Designing a minibinder against the transcriptional regulator MraZ

Target, MraZ from Pseudomonadota: MIFLSTYENKIDAKGRVSVPASFRAVLEAQQQPLIITRSLTDDCLQGQGAQRMNQIVNVLDTMDSLSPEVQMLQAMLANAQEMKPDSEGRIMLPEDFLNFAELSTTVMFVGVGRLFEMWNPDTYRARAEAQRQHARTNGLPPLILNPSSNGGEMT

Starting binder: SDSDADDAFSGSSDSRRERIRRIIERILERSGDGDRAQARLFVLLMMGVSAEFIRDAVEEYRRRQAQ

Co-folded model of the target and the binder:
């Protein structure tokens, strides 16, 4: 199962928001805890199962731990928070996560396959419109499904 | 910055994208073979950096190396 579709859910005054039932079903079917992080490249939060974090740690362990790039990637692990939805399917978003993604009243949940994103709806819609304008002007970006025959099996 | 963790998430999204682009460049510079580079770039994908962003950064790096 993968994360699909888009949902809008309200945030309450305590920073709680329902995780979409279909997204919770993906995590439950895989028996994985939910991990929430801040995005490295966009003004959104990201959610995924814990298995991917274990894979990240395994690769980081093969790298030079004193290099600045590895130290920055390792510091990202402190960003990751395991969250367990309550009996109503809600998670509590910390204030620094809410501020980072500019979340106040509503979260747009966006399934993108192996992970989902959590956006301010206005930010997301503006980004999606800009991407449509870029595609009309410049064509769609190439897919990275097979960047080379031997090294291109991302999966 | 005052902290490496704060650098990873501080600043505008443009500033954060530039930092990740430089991480990609350093991975490409320091990796001795293609398998190590790909494994390290795949970490960024697993951390939620889009495949499009990674591809664009790799292509830009290689274009500059060819000049």
């Amino acid at each position: 199962m993968i994360f699909l579709s888009t949902y809008e859910n309200k945030i309450d005054a305590k920073g709680r928001v329902s995780v979409p039932a279909s997204f919770r079903a993906v995590l439950e079917a895989q028996q994985q805890p939910l991990i929430i992080t801040r995005s490295l490249t966009d003004d959104c939060l990201q959610g995924q199962g814990a298995q991917r974090m274990n894979q990240i740690v395994n690769v980081l362990d093969t790298m030079d731990s004193l290099s600045p790039e590895v130290q920055m990637l390792q510091a990202m692990l402190a960003n990751a928070q395991e969250m367990k939805p309550d009996s109503e399917g809600r998670i509590m978003l910390p204030e620094d996560f809410l501020n980072f993604a500019e979340l106040s009243t509503t979260v747009m949940f966006v399934g993108v396959g192996r992970l989902f994103e959590m956006w301010n709806p206005d930010t997301y819609r503006a980004r999606a419109e800009a991407q449509r304008q870029h595609a009309r002007t410049n064509g769609l970006p190439p897919l990275i499904l097979n960047p080379s025959s031997n090294g291109g099996e991302m999966t | 910055s005052d902290s490496d963790a704060d650098d990873a998430f501080s600043g505008s999204s443009d500033s954060r994208r530039e930092r990740i682009r430089r991480i990609i460049e350093r991975i490409l510079e320091r990796s001795g073979d293609g398998d190590r580079a790909q494994a390290r770039l795949f970490v960024l994908l697993m951390m939620g950096v889009s495949a499009e962003f990674i591809r664009d950064a790799v292509e830009e790096y290689r274009r500059r190396q060819a000049q």

All structures and outcomes here are computed predictions, not laboratory measurements.

What does Ile23Val do in the binder's second helix? It is predicted to be neutral, so the starting design remains the incumbent, the best so far and the basis for the next variant. Valine, one carbon smaller, loses the target's Leu73 but still rests against its Glu69 and Met72.

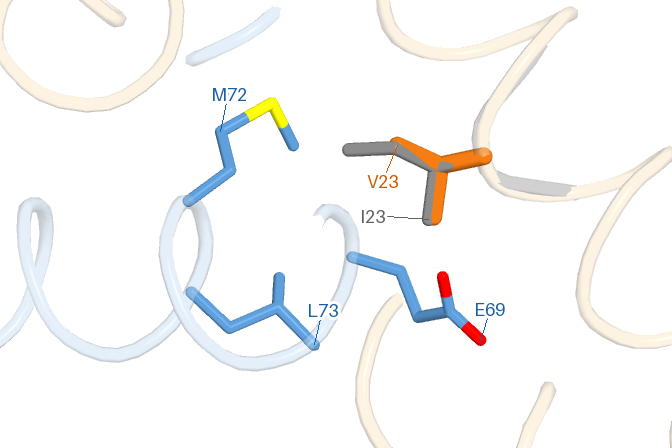
Ile23Val, with the old side chain in gray, the new in orange and target residues Glu69, Met72 and Leu73 in blue. Here and below, any dashes link polar atoms that lie close in one sampled model; some don't hold up in repeat predictions, and the text doesn't count them.

How does Arg16Lys fare in the same helix? It is expected to hurt and is dropped. Lysine keeps the salt bridge to target Asp43 and the hydrogen bond to the Asp42 backbone, but loses arginine's packing against target Leu40 and Phe100. Positive charge alone seems insufficient here.

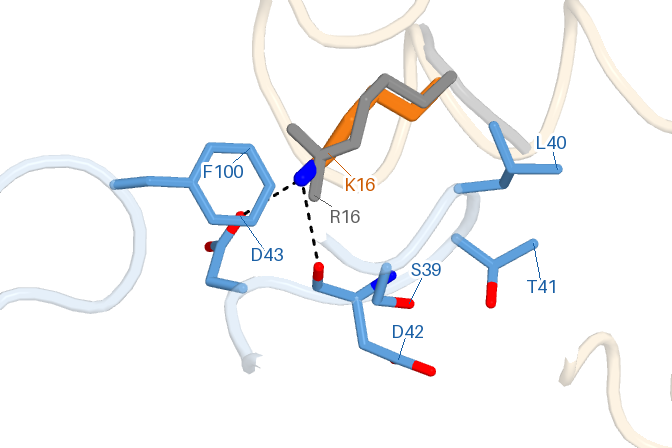
Arg16Lys beside target Leu40, Asp42, Asp43 and Phe100.

What happens when Arg17Tyr in helix 2 joins Arg40Ala and Val43Ser in helix 3? The variant is a far poorer predicted binder and is discarded. In the incumbent, Arg17 engages target Thr41 and Asp42, Arg40 meets target Met63, and Val43 meets target Val59. The variant cannot be placed reliably on MraZ, and this result alone cannot single out a cause.

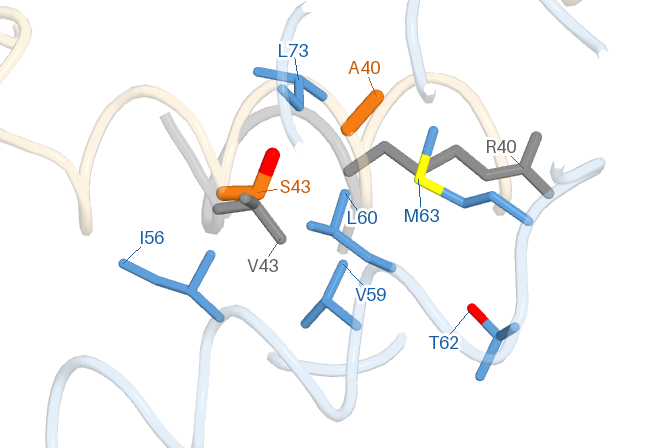
Val43Ser and Arg40Ala near target Val59 and Met63.

What is the effect of Glu52Val in helix 4? The prediction is neutral, and the incumbent stays. Either side chain lies against target Pro141, suggesting that this contact does not need a charge.

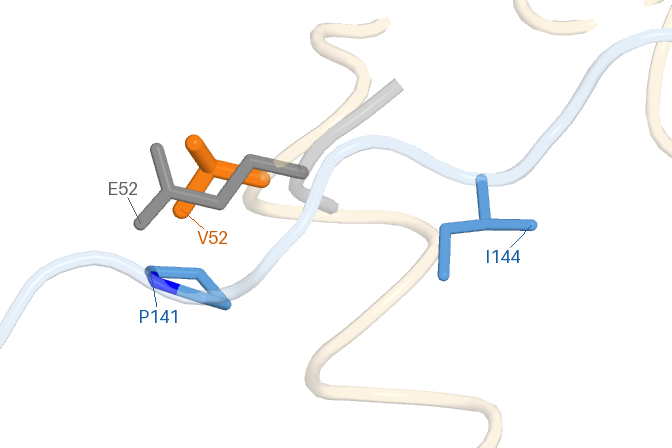
Glu52Val with target Pro141 and Ile144.

How do Arg40Lys, Val43Leu and Ala51Gly behave together? They are predicted to be harmless but are not adopted. Lysine retains target Met63, and leucine reaches beyond target Val59 to Ile56, Leu60 and Leu73, while glycine in helix 4 lets go of target Ile144. Gains and losses may cancel, or each may matter little.

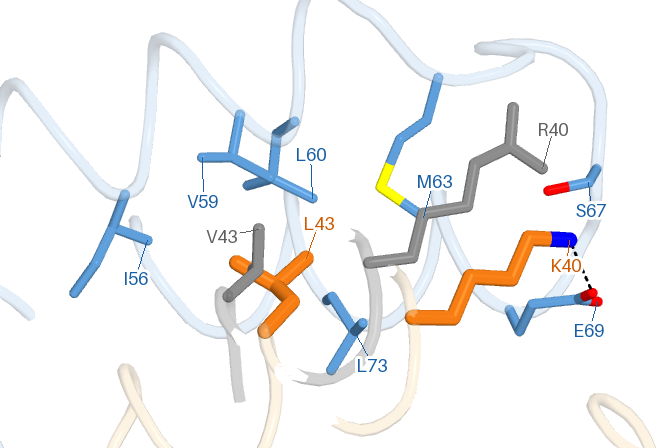
Val43Leu and Arg40Lys among target Ile56, Val59, Leu60, Met63 and Leu73.

What about Ala5Leu with Arg16Lys and Met46Ala? This set is predicted to be deleterious and is left behind. In helix 1, Leu5 adds contact with target Ala78; in helix 3, Ala46 gives up target Gln55. Lys16 again loses target Leu40 and Phe100, and given its result alone, it could account for the decline.

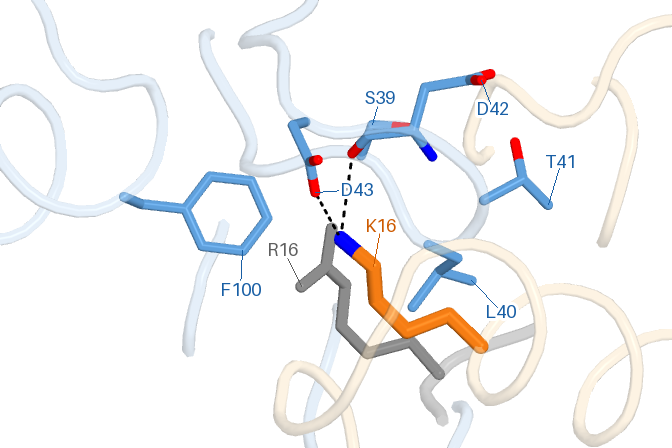
Arg16Lys with target Leu40, Asp42, Asp43 and Phe100.

What does Arg17Tyr do alone? It is predicted to be very harmful and is rejected. Arginine lies against target Thr41, hydrogen-bonds to its backbone and forms a salt bridge with target Asp42. Uncharged tyrosine probably cannot reproduce this arrangement, and no reliable complex emerges. This substitution could by itself explain the earlier triple containing it.

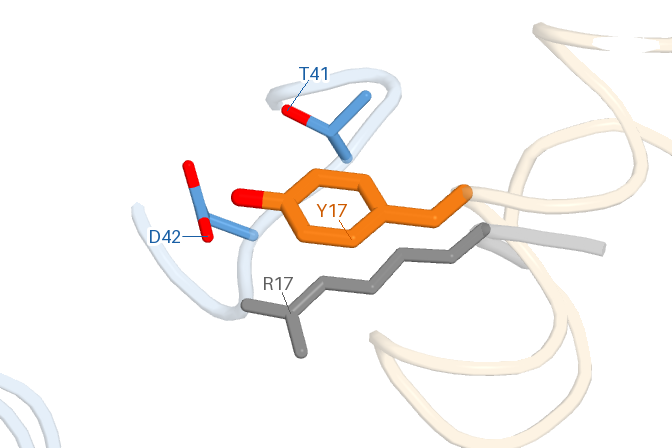
Arg17Tyr beside target Thr41 and Asp42.

What comes of Ala8Val, Phe9Tyr and Ser13Arg? Together they are predicted to be beneficial, and the variant becomes the incumbent. In helix 1, Val8 settles against target Met72 and Ala75, where alanine made only glancing contacts. Tyr9 keeps target Arg38, Leu40, Asn79 and Phe100 but loses Met76. In helix 2, Arg13 lies along the acidic target residues Asp42 and Asp43, which serine hardly reached. Fuller packing and complementary charge are plausible reasons, though no substitution can be credited individually.

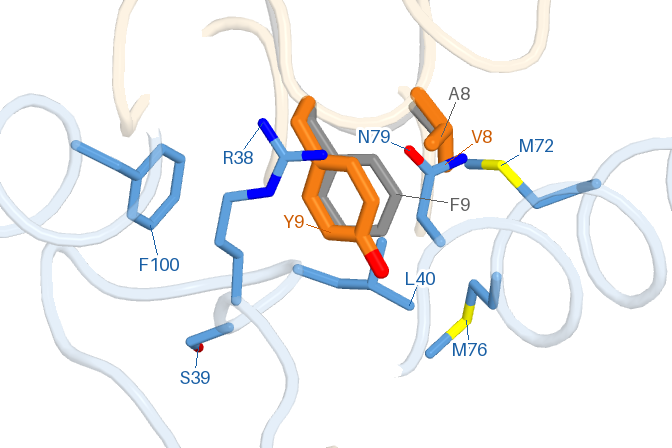
Phe9Tyr and Ala8Val among target Arg38, Leu40, Met72, Asn79 and Phe100.

How does this incumbent respond to Ser3Asp, Ile27Thr and Gly48Pro? They are expected to hurt severely and are discarded. Binder Ser3 and Ile27 had little or no target contact, whereas Gly48, in the loop after helix 3, made a backbone hydrogen bond to target Gln46. Proline restricts the backbone and lacks an amide hydrogen, making it a suspect, but there is no dependable modelled complex to confirm this.

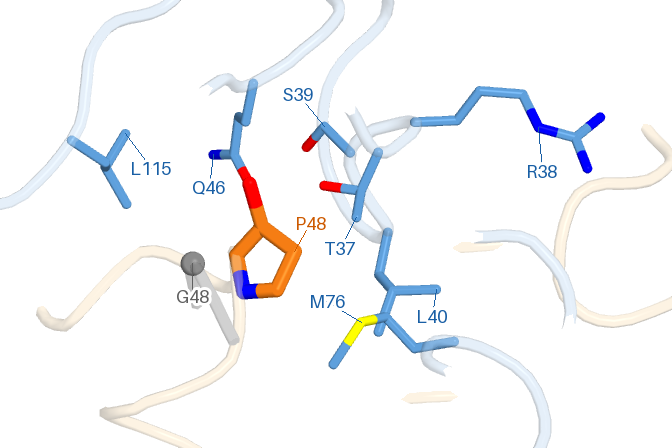
Gly48Pro near target Leu40, Gln46 and Leu115.

What does Ser3Leu change in helix 1? Predicted binding is about the same, so serine stays. Leucine only brushes target Gln71 and Ala75, suggesting a position at the fringe of the interface.

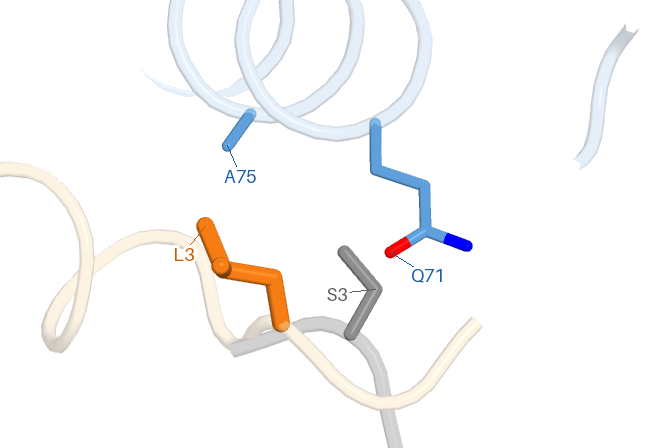
Ser3Leu with target Gln71 and Ala75.

And Asp4Thr, next door? It is predicted to be neutral and is not kept. Aspartate has no lasting target contact, and threonine merely grazes target Ala75.

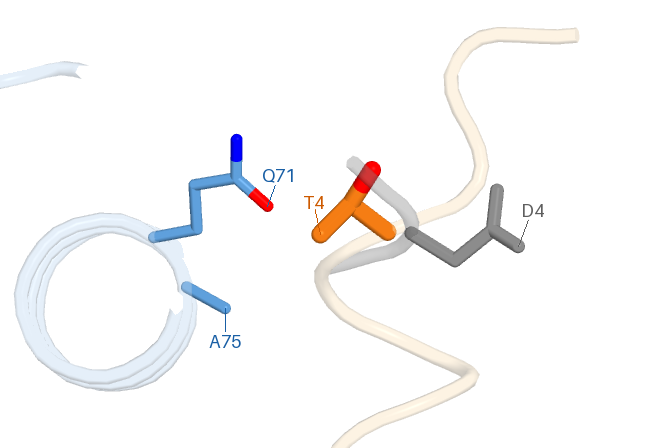
Asp4Thr with target Gln71 and Ala75.

What follows from Tyr9Phe, Ile23Val and Ala39Arg? The combination is expected neither to help nor to hurt, leaving the incumbent in place. Phe9 regains target Met76, Val23 retains target Glu69 and Met72, and position 39 in helix 3 stays only loosely near target Val59. The tyrosine hydroxyl appears dispensable, at least in this company.

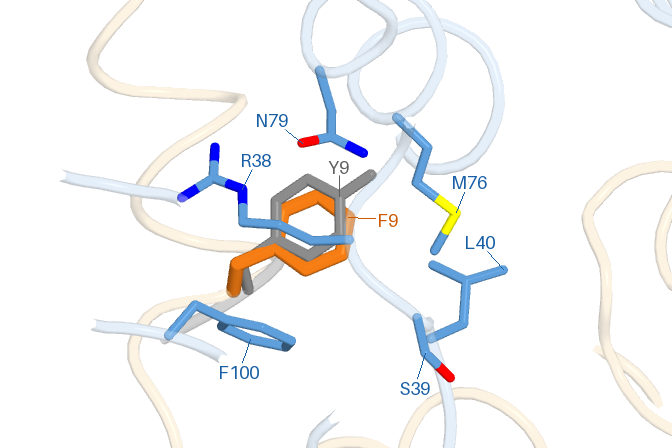
Tyr9Phe among target Arg38, Leu40, Met76, Asn79 and Phe100.

How do Arg26Lys, Ile27Arg and Leu44Glu turn out? They give a much poorer predicted binder, which is rejected. The original residues made only light contacts: Arg26 and Ile27 near target Glu69, and Leu44 near target Leu73. Placing glutamate in hydrophobic surroundings could disrupt the interface or the binder's fold, but without a trustworthy bound structure the cause remains open.

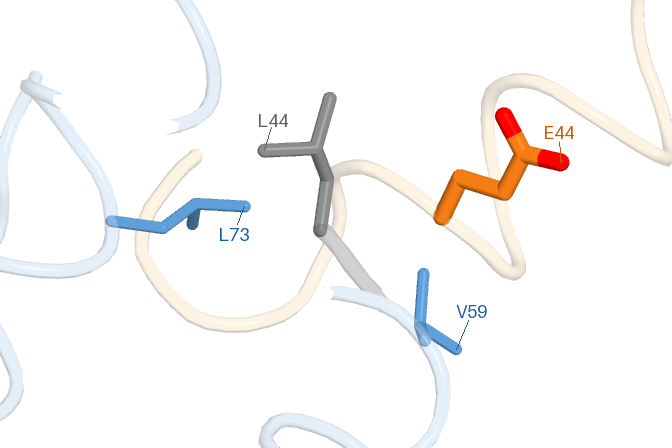
Leu44Glu near target Val59 and Leu73.

What about Arg19Met and Arg30Tyr in helix 2, together with Met46Lys? The set is predicted to be harmful and is dropped. Position 19 loses target Met72, and position 30 loses its salt bridge to target Glu69. Lys46 gains a hydrogen bond to target Gln55 but brings positive charge close to target Arg52. Either loss, or that repulsion, might contribute.

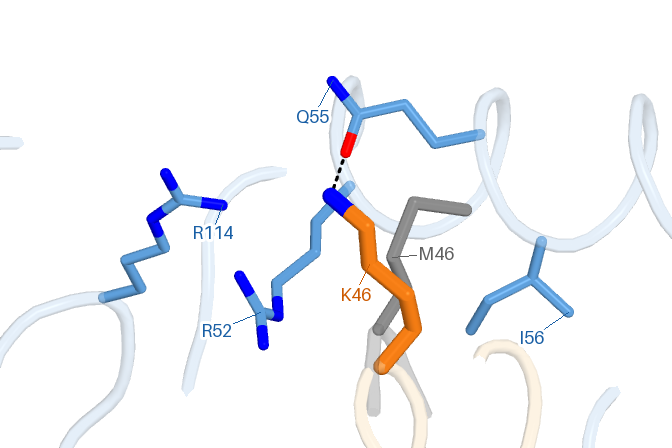
Met46Lys beside target Arg52, Gln55 and Ile56.

Where do Ala5Leu, Arg13Lys and Ile23Thr lead? To a neutral prediction, with the incumbent unchanged. Leu5 trades packing against target Ala75 for a backbone hydrogen bond to target Asn79. Lys13 keeps target Asp42 and Asp43, and Thr23 keeps target Glu69 and Met72, so both positions seem to allow some variety.

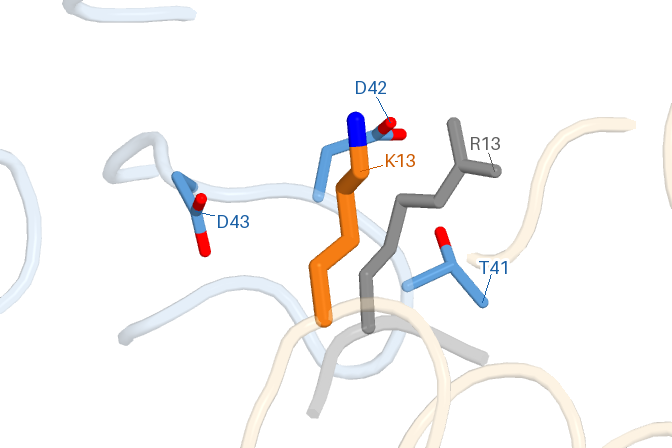
Arg13Lys beside target Thr41, Asp42 and Asp43.

What does Ile20Met do in helix 2? It is predicted to be harmless but is not carried forward. Methionine covers the same target residues, Leu40, Thr41 and Met72, suggesting that either hydrophobic shape fits.

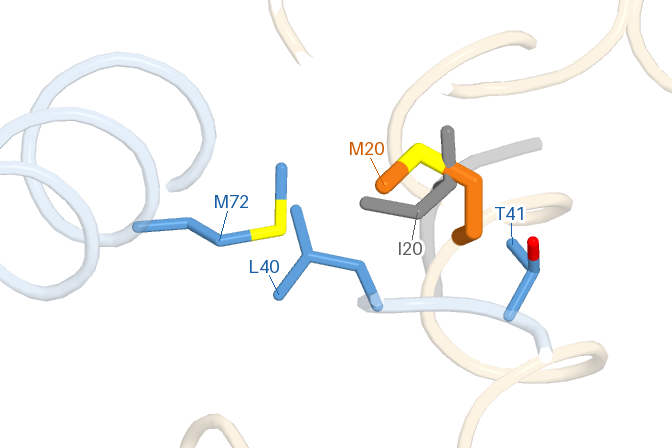
Ile20Met among target Leu40, Thr41 and Met72.

How does Met46Leu fare in helix 3? It is expected to help and joins the incumbent. Both side chains meet target Gln55 and Ile56, so the local contacts do not explain the gain. Elsewhere, binder Ile23, Arg26 and Ile27 gain packing against target Leu73, Glu69 and Met63 respectively, while Ala5 loses target Ala75 and Arg16 loses its hydrogen bond to target Asp42. The less flexible leucine may subtly reseat the helices.

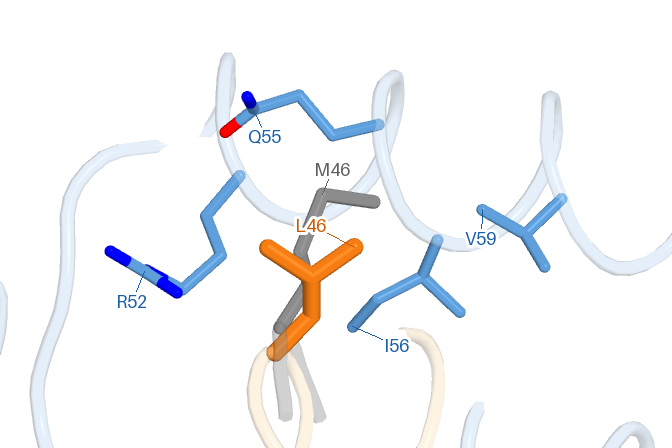
Met46Leu beside target Arg52, Gln55, Ile56 and Val59.

The best design overall carries Ala8Val, Phe9Tyr, Ser13Arg and Met46Leu, and is a far better predicted binder than the start.

Its sequence: SDSDADDVYSGSRDSRRERIRRIIERILERSGDGDRAQARLFVLLLMGVSAEFIRDAVEEYRRRQAQ

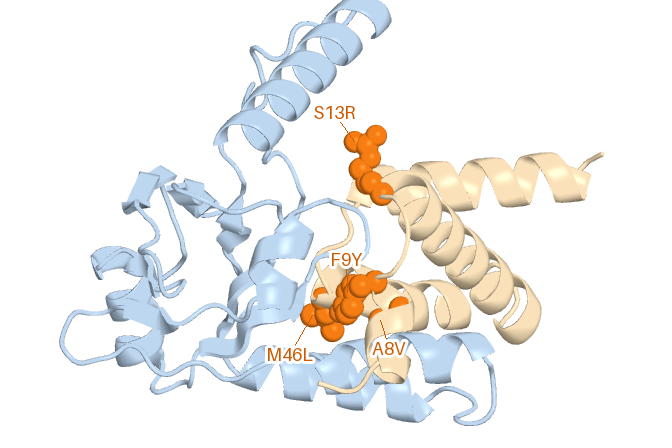
The final complex, with the target in pale blue, the binder in pale orange and the substituted side chains as orange spheres.

What does MraZ want from a binder? The predictions favor positive side chains facing its Asp42 and Asp43, especially arginine at binder positions 16 and 17, where charge comes with packing. Position 13 appears to accept arginine or lysine. They also favor covering the target's hydrophobic surface around Leu40, Ile56, Met72, Leu73 and Met76, with an aromatic ring at binder position 9, isoleucine or methionine at 20, and leucine at 46. Binder Val8 and Met47 add to this cover, though neither is tested alone.

The predictions argue against lysine at binder position 16 and strongly against tyrosine at 17. With less certainty, because the evidence comes from combinations, they also disfavor glutamate at 44, lysine at 46, proline at 48 and removing the salt bridge from binder Arg30 to target Glu69.